# Substitutions in a nanobody directed at ribosomal protein bS20

The target was small ribosomal subunit protein bS20 from the Parcubacteria group.

Target sequence: MANTSSAKKAERAARRRRVFNTRRKKTAKDTLKDISKLIQGKSADKAKTLLPTVQKALDKAVKGGVLKANAAARIKSRIAKRIRAIAG

Starting nanobody, numbered sequentially rather than by an antibody scheme: QVQLQESGGGLVQAGGSLRLSCAVSGSVSKIIVNDWYRQAPGKQRELVASLLSRGGTYYADSVKGRFTITRDNAKNTVYLQMNSLKPEDTAVYYCHADLHLREYPDRLYSYWGQGTQVTVSS

Predicted complex (target, then binder):
Amino acid sequence: MANTSSAKKAERAARRRRVFNTRRKKTAKDTLKDISKLIQGKSADKAKTLLPTVQKALDKAVKGGVLKANAAARIKSRIAKRIRAIAG
Amino acid sequence: QVQLQESGGGLVQAGGSLRLSCAVSGSVSKIIVNDWYRQAPGKQRELVASLLSRGGTYYADSVKGRFTITRDNAKNTVYLQMNSLKPEDTAVYYCHADLHLREYPDRLYSYWGQGTQVTVSS
């Protein structure tokens, strides 16, 4: 007979992982939305100052496996370019 | 239109704590970021902490681990909890926000509070 205790333990662990990854993905998405609004409003100095906060959220998403490292690098590059364009 | 009102400043001994409050009132459509700045005598105003509308935070290196920015959405109030205060933290603290007004939801506006004095004695 299969070990149902091991199966239940594995299911609880998988559920905890899904919740954690959902929060990291949402944090990265939300932070990107906020800095995009600052860029759209041409607040270059504030967007530049808050860029490390965005980079940290993206790095956490990569560590959690919900974002690939190459995708995060492209997002970081695009945000930096957008900030430079409004800073002049 | 929009007003930012700081409170909670005062005199405190080194090692002590203070909690600053900033109430936001007026025809605000959406707050994008709330900030605390400070300006010590003879120095330029510096950004101390920021709270993005969806929860991202920033802290200056000089205050990391000691200061915490939070928001109470029901009261439309942002807070700065300042622990382990040092004489170097003595400054006027200003609340600031980047936000959209209800009548002009596409434009970003900046508003400042009047400042509240924090004095940390040794």

All structures and binding outcomes described here came from computation, not from experiment.

## Asparagine in place of Leu52

Asparagine in place of the binder's Leu52, in CDR2, was predicted to be a strongly affinity-reducing change. The leucine had rested against target Asp34 and Leu50, and the candidate could not be placed reliably on the target. A polar amide was probably a poor partner for the hydrophobic target leucine.

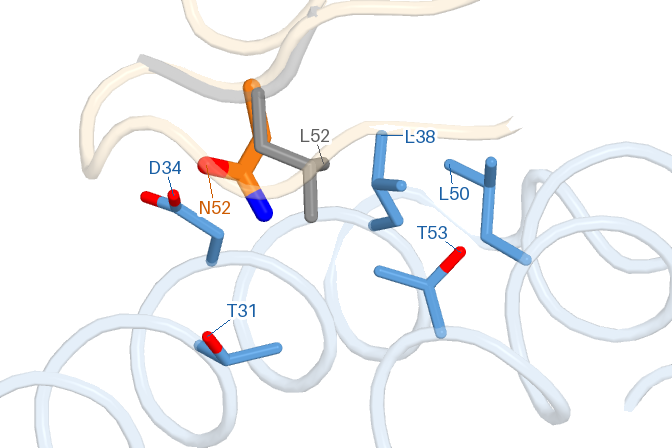
Asparagine in place of Leu52, overlaid on the earlier pose near target Asp34 and Leu50, with the old side chain gray, the new one orange and target residues blue. Dashes in these pictures mark polar contacts in a single prediction; the text follows the consensus of the predictions, so the two can differ.

## Histidine in place of Asp98

Histidine in place of Asp98, in CDR3, rendered the binder more potent in the prediction. The aspartate had contacted target Leu38 and formed a salt bridge with target Lys46. Histidine gave up the bridge but lay against both residues and hydrogen-bonded to target Ser43. Its ring plausibly suited this partly nonpolar site, while binder Asp35 still paired with the lysine. This candidate became the running best.

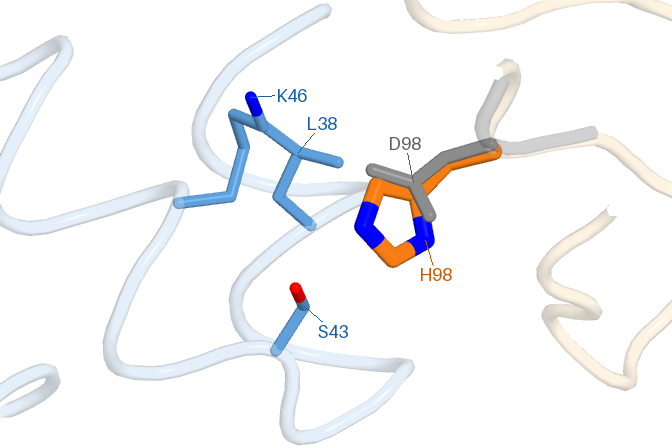
Histidine in place of Asp98, with target Leu38, Ser43 and Lys46.

## Leucine in place of Asp35 and tryptophan in place of Arg54

The computed outcome of leucine in place of Asp35 (CDR1) and tryptophan in place of Arg54 (CDR2) was a large loss, with no dependable binding arrangement. The pair removed salt bridges from binder Asp35 to target Lys46 and from binder Arg54 to target Asp30 and Asp34. Neither hydrophobic replacement could pair with those charges, but their effects could not be separated.

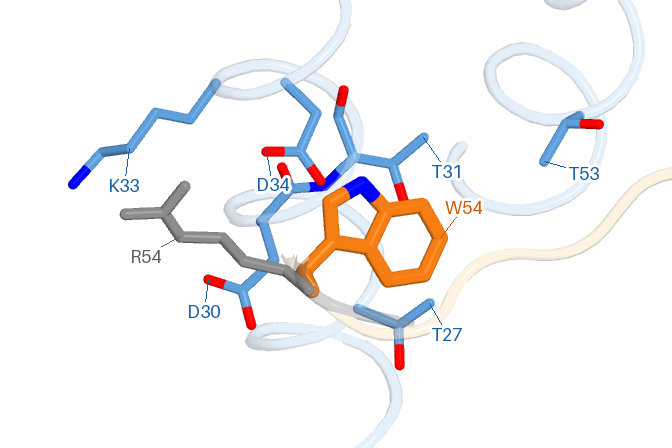
Tryptophan in place of Arg54, overlaid on the earlier pose near target Asp30, Lys33 and Asp34.

## Asparagine in place of Leu52 and valine in place of Leu108

Asparagine in place of Leu52, combined with valine in place of Leu108 in CDR3, sharply reduced predicted affinity. Binder Leu108 had covered target Leu38 and Gly41, and the candidate's placement was uncertain. The asparagine alone had been as disruptive in the starting design, so little could be learned about the shorter valine.

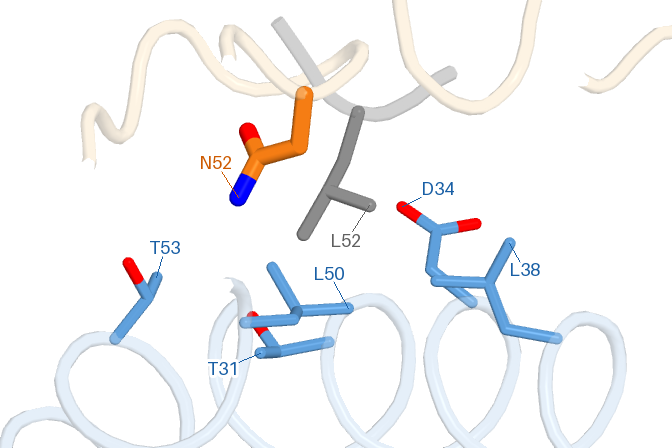
Asparagine in place of Leu52, with target Asp34, Leu38 and Leu50.

## Lysine in place of Tyr58

With lysine in place of Tyr58, in CDR2, the binder's modelled affinity fell steeply. The tyrosine ring had lain against target Thr49 and Leu50, and no trustworthy complex emerged without it. Trading a broad ring for a flexible, charged chain may have been costly in this background.

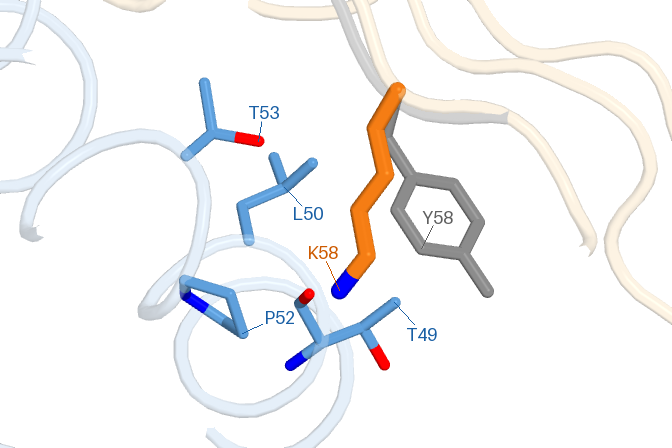
Lysine in place of Tyr58, overlaid on the earlier pose near target Thr49 and Leu50.

## Serine in place of Asp35

Serine in place of Asp35 pushed predicted binding downward. The salt bridge with target Lys46 became a hydrogen bond, and binder Arg54 lost contact with target Lys33. A neutral hydroxyl apparently did not make up for the negative charge beside the target lysine.

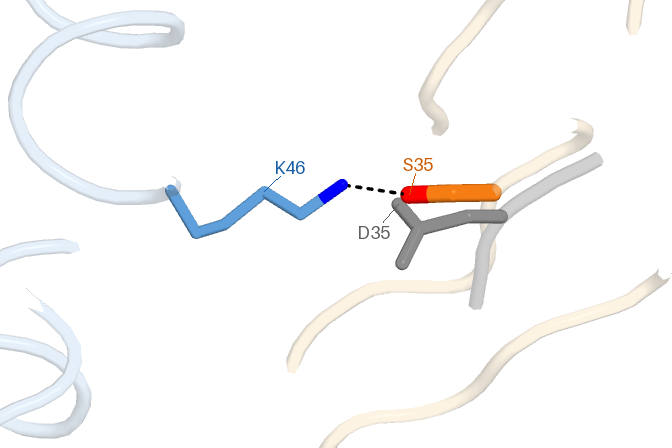
Serine in place of Asp35, with target Lys46.

## Glycine in place of Tyr58

Glycine in place of Tyr58 was computed to be an affinity-reducing change. Lacking a side chain, glycine only grazed target Thr49 and Leu50. Binder Val33, Asp35 and Leu47 gained contact with target Lys46, but binder Ile32 left target Leu38, and binder Arg54 lost its contact with target Lys33 and a backbone hydrogen bond to target Asp34. The losses evidently outweighed the gains.

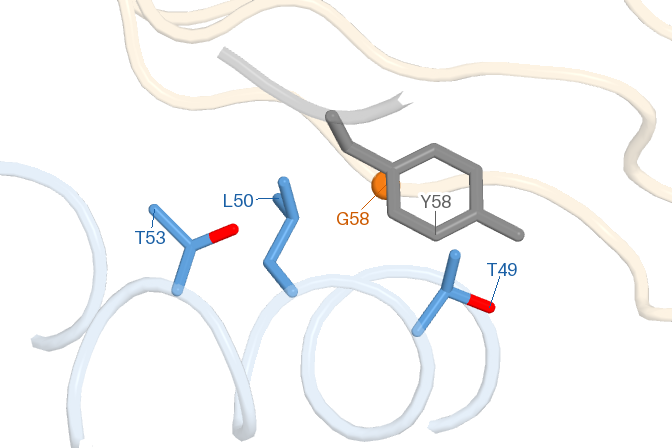
Glycine in place of Tyr58, with target Thr49, Leu50 and Thr53.

## Leucine in place of Tyr58

Leucine in place of Tyr58 rendered the binder far less potent in the model and left its position unresolved. Hydrophobicity alone did not reproduce the ring's fit against target Thr49 and Leu50. The contacts did not explain why leucine suffered a larger drop than glycine.

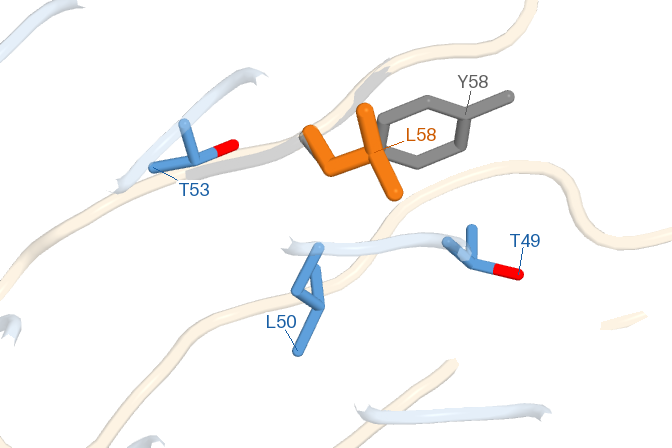
Leucine in place of Tyr58, overlaid on the earlier pose near target Thr49 and Leu50.

## Serine in place of Val33 and phenylalanine in place of Arg54

The predicted outcome of serine in place of Val33 (CDR1) and phenylalanine in place of Arg54 was a large loss. The valine had only brushed the target, and serine added a hydrogen bond to target Lys46. Phenylalanine gave up the arginine's salt bridges with target Asp30 and Asp34, settling against target Thr31, Ile35, Val54 and Ala57. Binder Tyr37, Leu52 and Leu108 each lost a contact. The new hydrophobic contacts seemed not to compensate, although neither substitution was isolated.

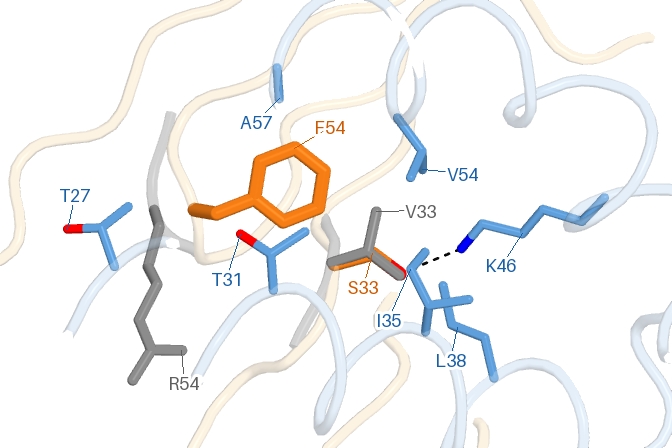
Serine in place of Val33 and phenylalanine in place of Arg54, with the old binder overlaid on the new pose near target Thr31, Ile35, Lys46 and Val54.

## Arginine in place of Ser53

Arginine in place of Ser53, in CDR2, enhanced predicted affinity. The serine had hydrogen-bonded to target Asp34, whereas the longer, positive arginine formed salt bridges with both target Asp30 and Asp34, which probably accounted for the gain. Binder Arg54 moved from target Lys33 toward another like charge, target Lys26. The candidate became the running best, retaining binder His98.

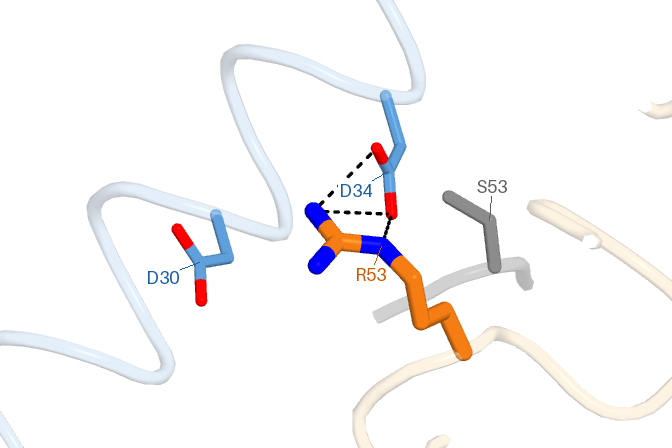
Arginine in place of Ser53, with target Asp30 and Asp34.

## Lysine in place of Tyr58, alongside Arg53

When lysine was introduced in place of Tyr58 in the new running best, computed affinity fell steeply. The tyrosine had been resting on target Thr49, and the candidate could not be positioned with confidence. The added salt bridges of binder Arg53 were not enough to accommodate this substitution.

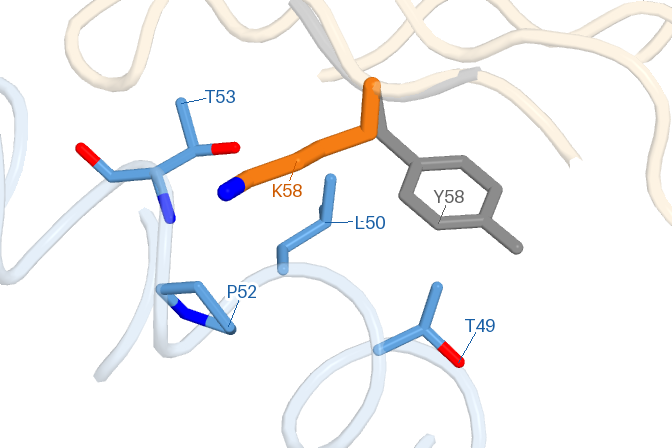
Lysine in place of Tyr58, overlaid on the earlier pose near target Thr49 and Pro52.

## Valine in place of Gly56

Valine in place of Gly56, in CDR2, pushed modelled binding downward. The glycine had skimmed target Thr53, and valine added only faint contact with target Thr27 and Thr31. Binder Tyr58 and Leu108 each gained a contact, but target Thr53 lost its contact with binder Leu52 and its hydrogen bond to the backbone of binder Thr57. The branched side chain may have shifted the loop while adding little itself.

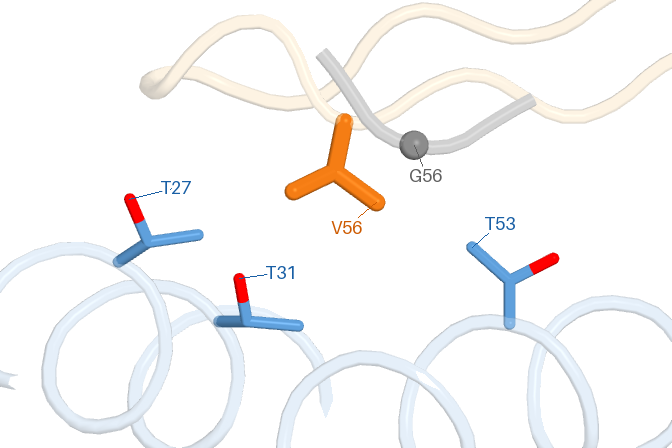
Valine in place of Gly56, with target Thr27, Thr31 and Thr53.

## Serine in place of Arg54 and lysine in place of Tyr58

Serine in place of Arg54, together with lysine in place of Tyr58, was predicted to be an affinity-enhancing change. The arginine had formed a salt bridge with target Asp30 but sat near the like-charged target Lys26. Serine removed that repulsion, stayed against target Asp30 and hydrogen-bonded to target Thr31 and Asp34. Lysine kept the tyrosine's contact with target Thr49. Binder Val33 closed against target Lys46 and Leu50, and binder Ser50 hydrogen-bonded to target Lys46.

Lysine alone had caused a large predicted loss in the same background, so serine made it tolerable, perhaps by relieving excess positive charge in CDR2. Serine was not tried alone, leaving open whether the lysine contributed. Both substitutions entered the running best.

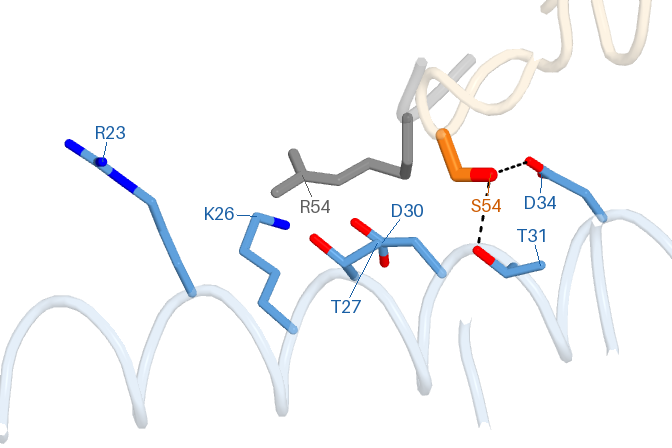
Serine in place of Arg54, with target Lys26, Asp30, Thr31 and Asp34.

## Asparagine in place of Ser50 and arginine in place of Lys58

Asparagine in place of Ser50 and arginine in place of Lys58, both in CDR2, rendered the binder much less potent by prediction. Asparagine exchanged the hydrogen bond to target Lys46 for contact with target Leu50. Arginine hydrogen-bonded to the backbone of target Thr49 and reached target Pro52. Losing a partner for the target lysine may have mattered, but either substitution could have been responsible.

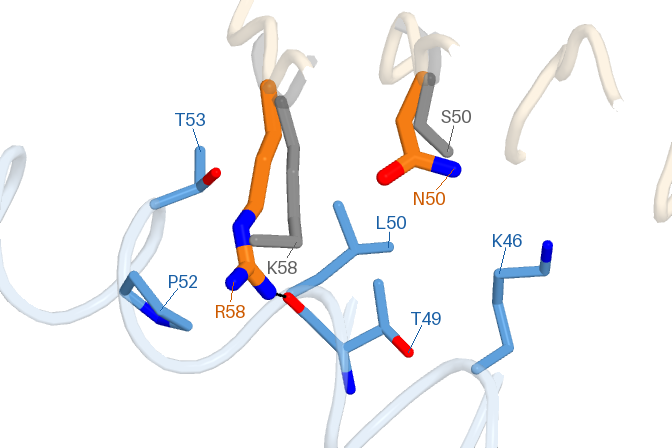
Asparagine in place of Ser50 and arginine in place of Lys58, with target Lys46, Thr49, Leu50 and Pro52.

## Aspartate in place of Leu52 and threonine in place of Ser54

The modelled outcome of aspartate in place of Leu52 and threonine in place of Ser54 was a large loss, without a credible bound arrangement. Aspartate put a charge where leucine had met target Leu50, echoing the earlier polar substitution there. Threonine's extra methyl might also have disturbed the hydrogen bonds to target Thr31 and Asp34, and the two effects were not distinguished.

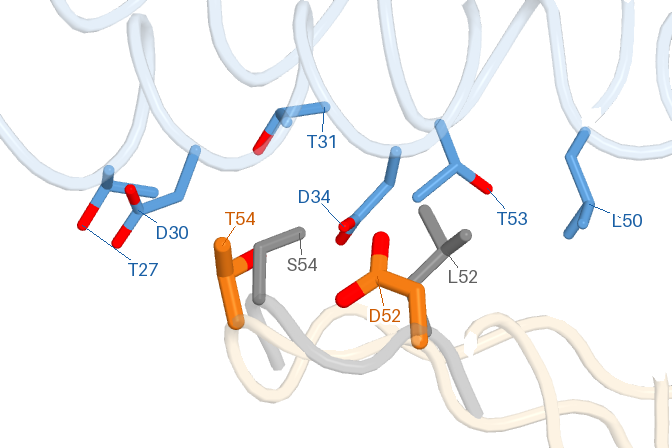
Aspartate in place of Leu52 and threonine in place of Ser54, overlaid on the earlier pose near target Thr31, Asp34 and Leu50.

## Glycine in place of Asp106

Glycine in place of Asp106, in CDR3, was essentially neutral with respect to predicted affinity. Neither residue made persistent contact with the target, which probably explained the indifference. The running best was kept.

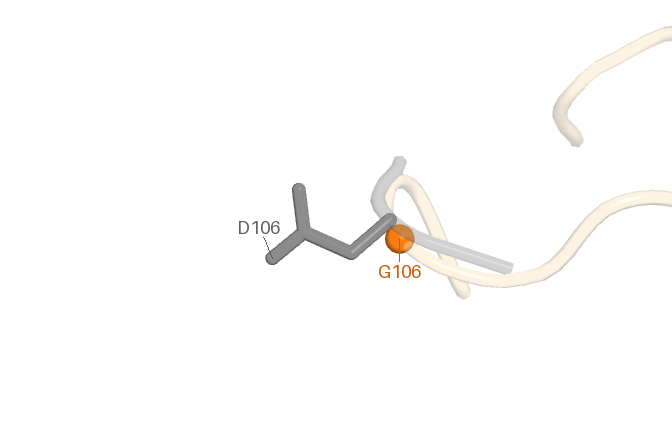
Glycine in place of Asp106, with no target residue close enough to be drawn.

## Valine in place of Gly56, alongside Ser54 and Lys58

With valine in place of Gly56 in this background, computed affinity held roughly steady. Valine again only brushed target Thr27, Thr31 and Thr53. Binder Thr57 and Tyr37 lost their hydrogen bonds and binder Val33 left target Leu50, while binder Arg53 gained a backbone hydrogen bond to target Asp34. The contacts did not clearly explain why the earlier penalty disappeared. The substitution was not carried forward.

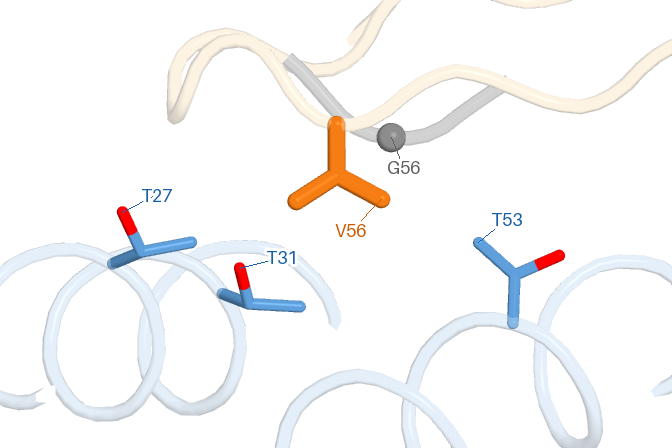
Valine in place of Gly56, with target Thr27, Thr31 and Thr53.

## The final design and what the predictions favored

The best design overall carried arginine in place of Ser53, serine in place of Arg54, lysine in place of Tyr58 and histidine in place of Asp98. It was predicted to bind far better than the starting nanobody, with a confidently modelled interface.

Final sequence: QVQLQESGGGLVQAGGSLRLSCAVSGSVSKIIVNDWYRQAPGKQRELVASLLRSGGTKYADSVKGRFTITRDNAKNTVYLQMNSLKPEDTAVYYCHAHLHLREYPDRLYSYWGQGTQVTVSS

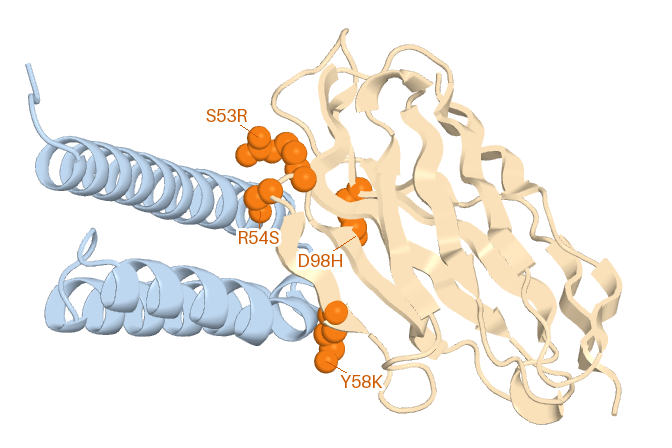
The final complex, with the target pale blue, the binder pale orange and side chains that differ from the start as orange spheres.

At target Asp30, Thr31 and Asp34, the predictions favored one long positive side chain, binder Arg53, beside a small hydrogen-bonding one, binder Ser54. Around target Lys46, they favored a negative charge at binder position 35, supported by hydrogen bonds from binder Tyr37 and Ser50, and histidine rather than a second aspartate at binder position 98. Nonpolar side chains covered the target's leucines, with binder Val33 and Leu52 against target Leu50, and binder Ile32 and Leu108 against target Leu38.

The predictions disfavored polar or charged residues at binder position 52, removal of the charge at 35 and, in the pairs tried, large aromatics at 54. Valine at binder position 56 offered no gain. Binder position 58, facing target Thr49, depended on context: tyrosine outperformed every replacement tried while binder Arg54 remained, and lysine was favored only in combination with binder Ser54.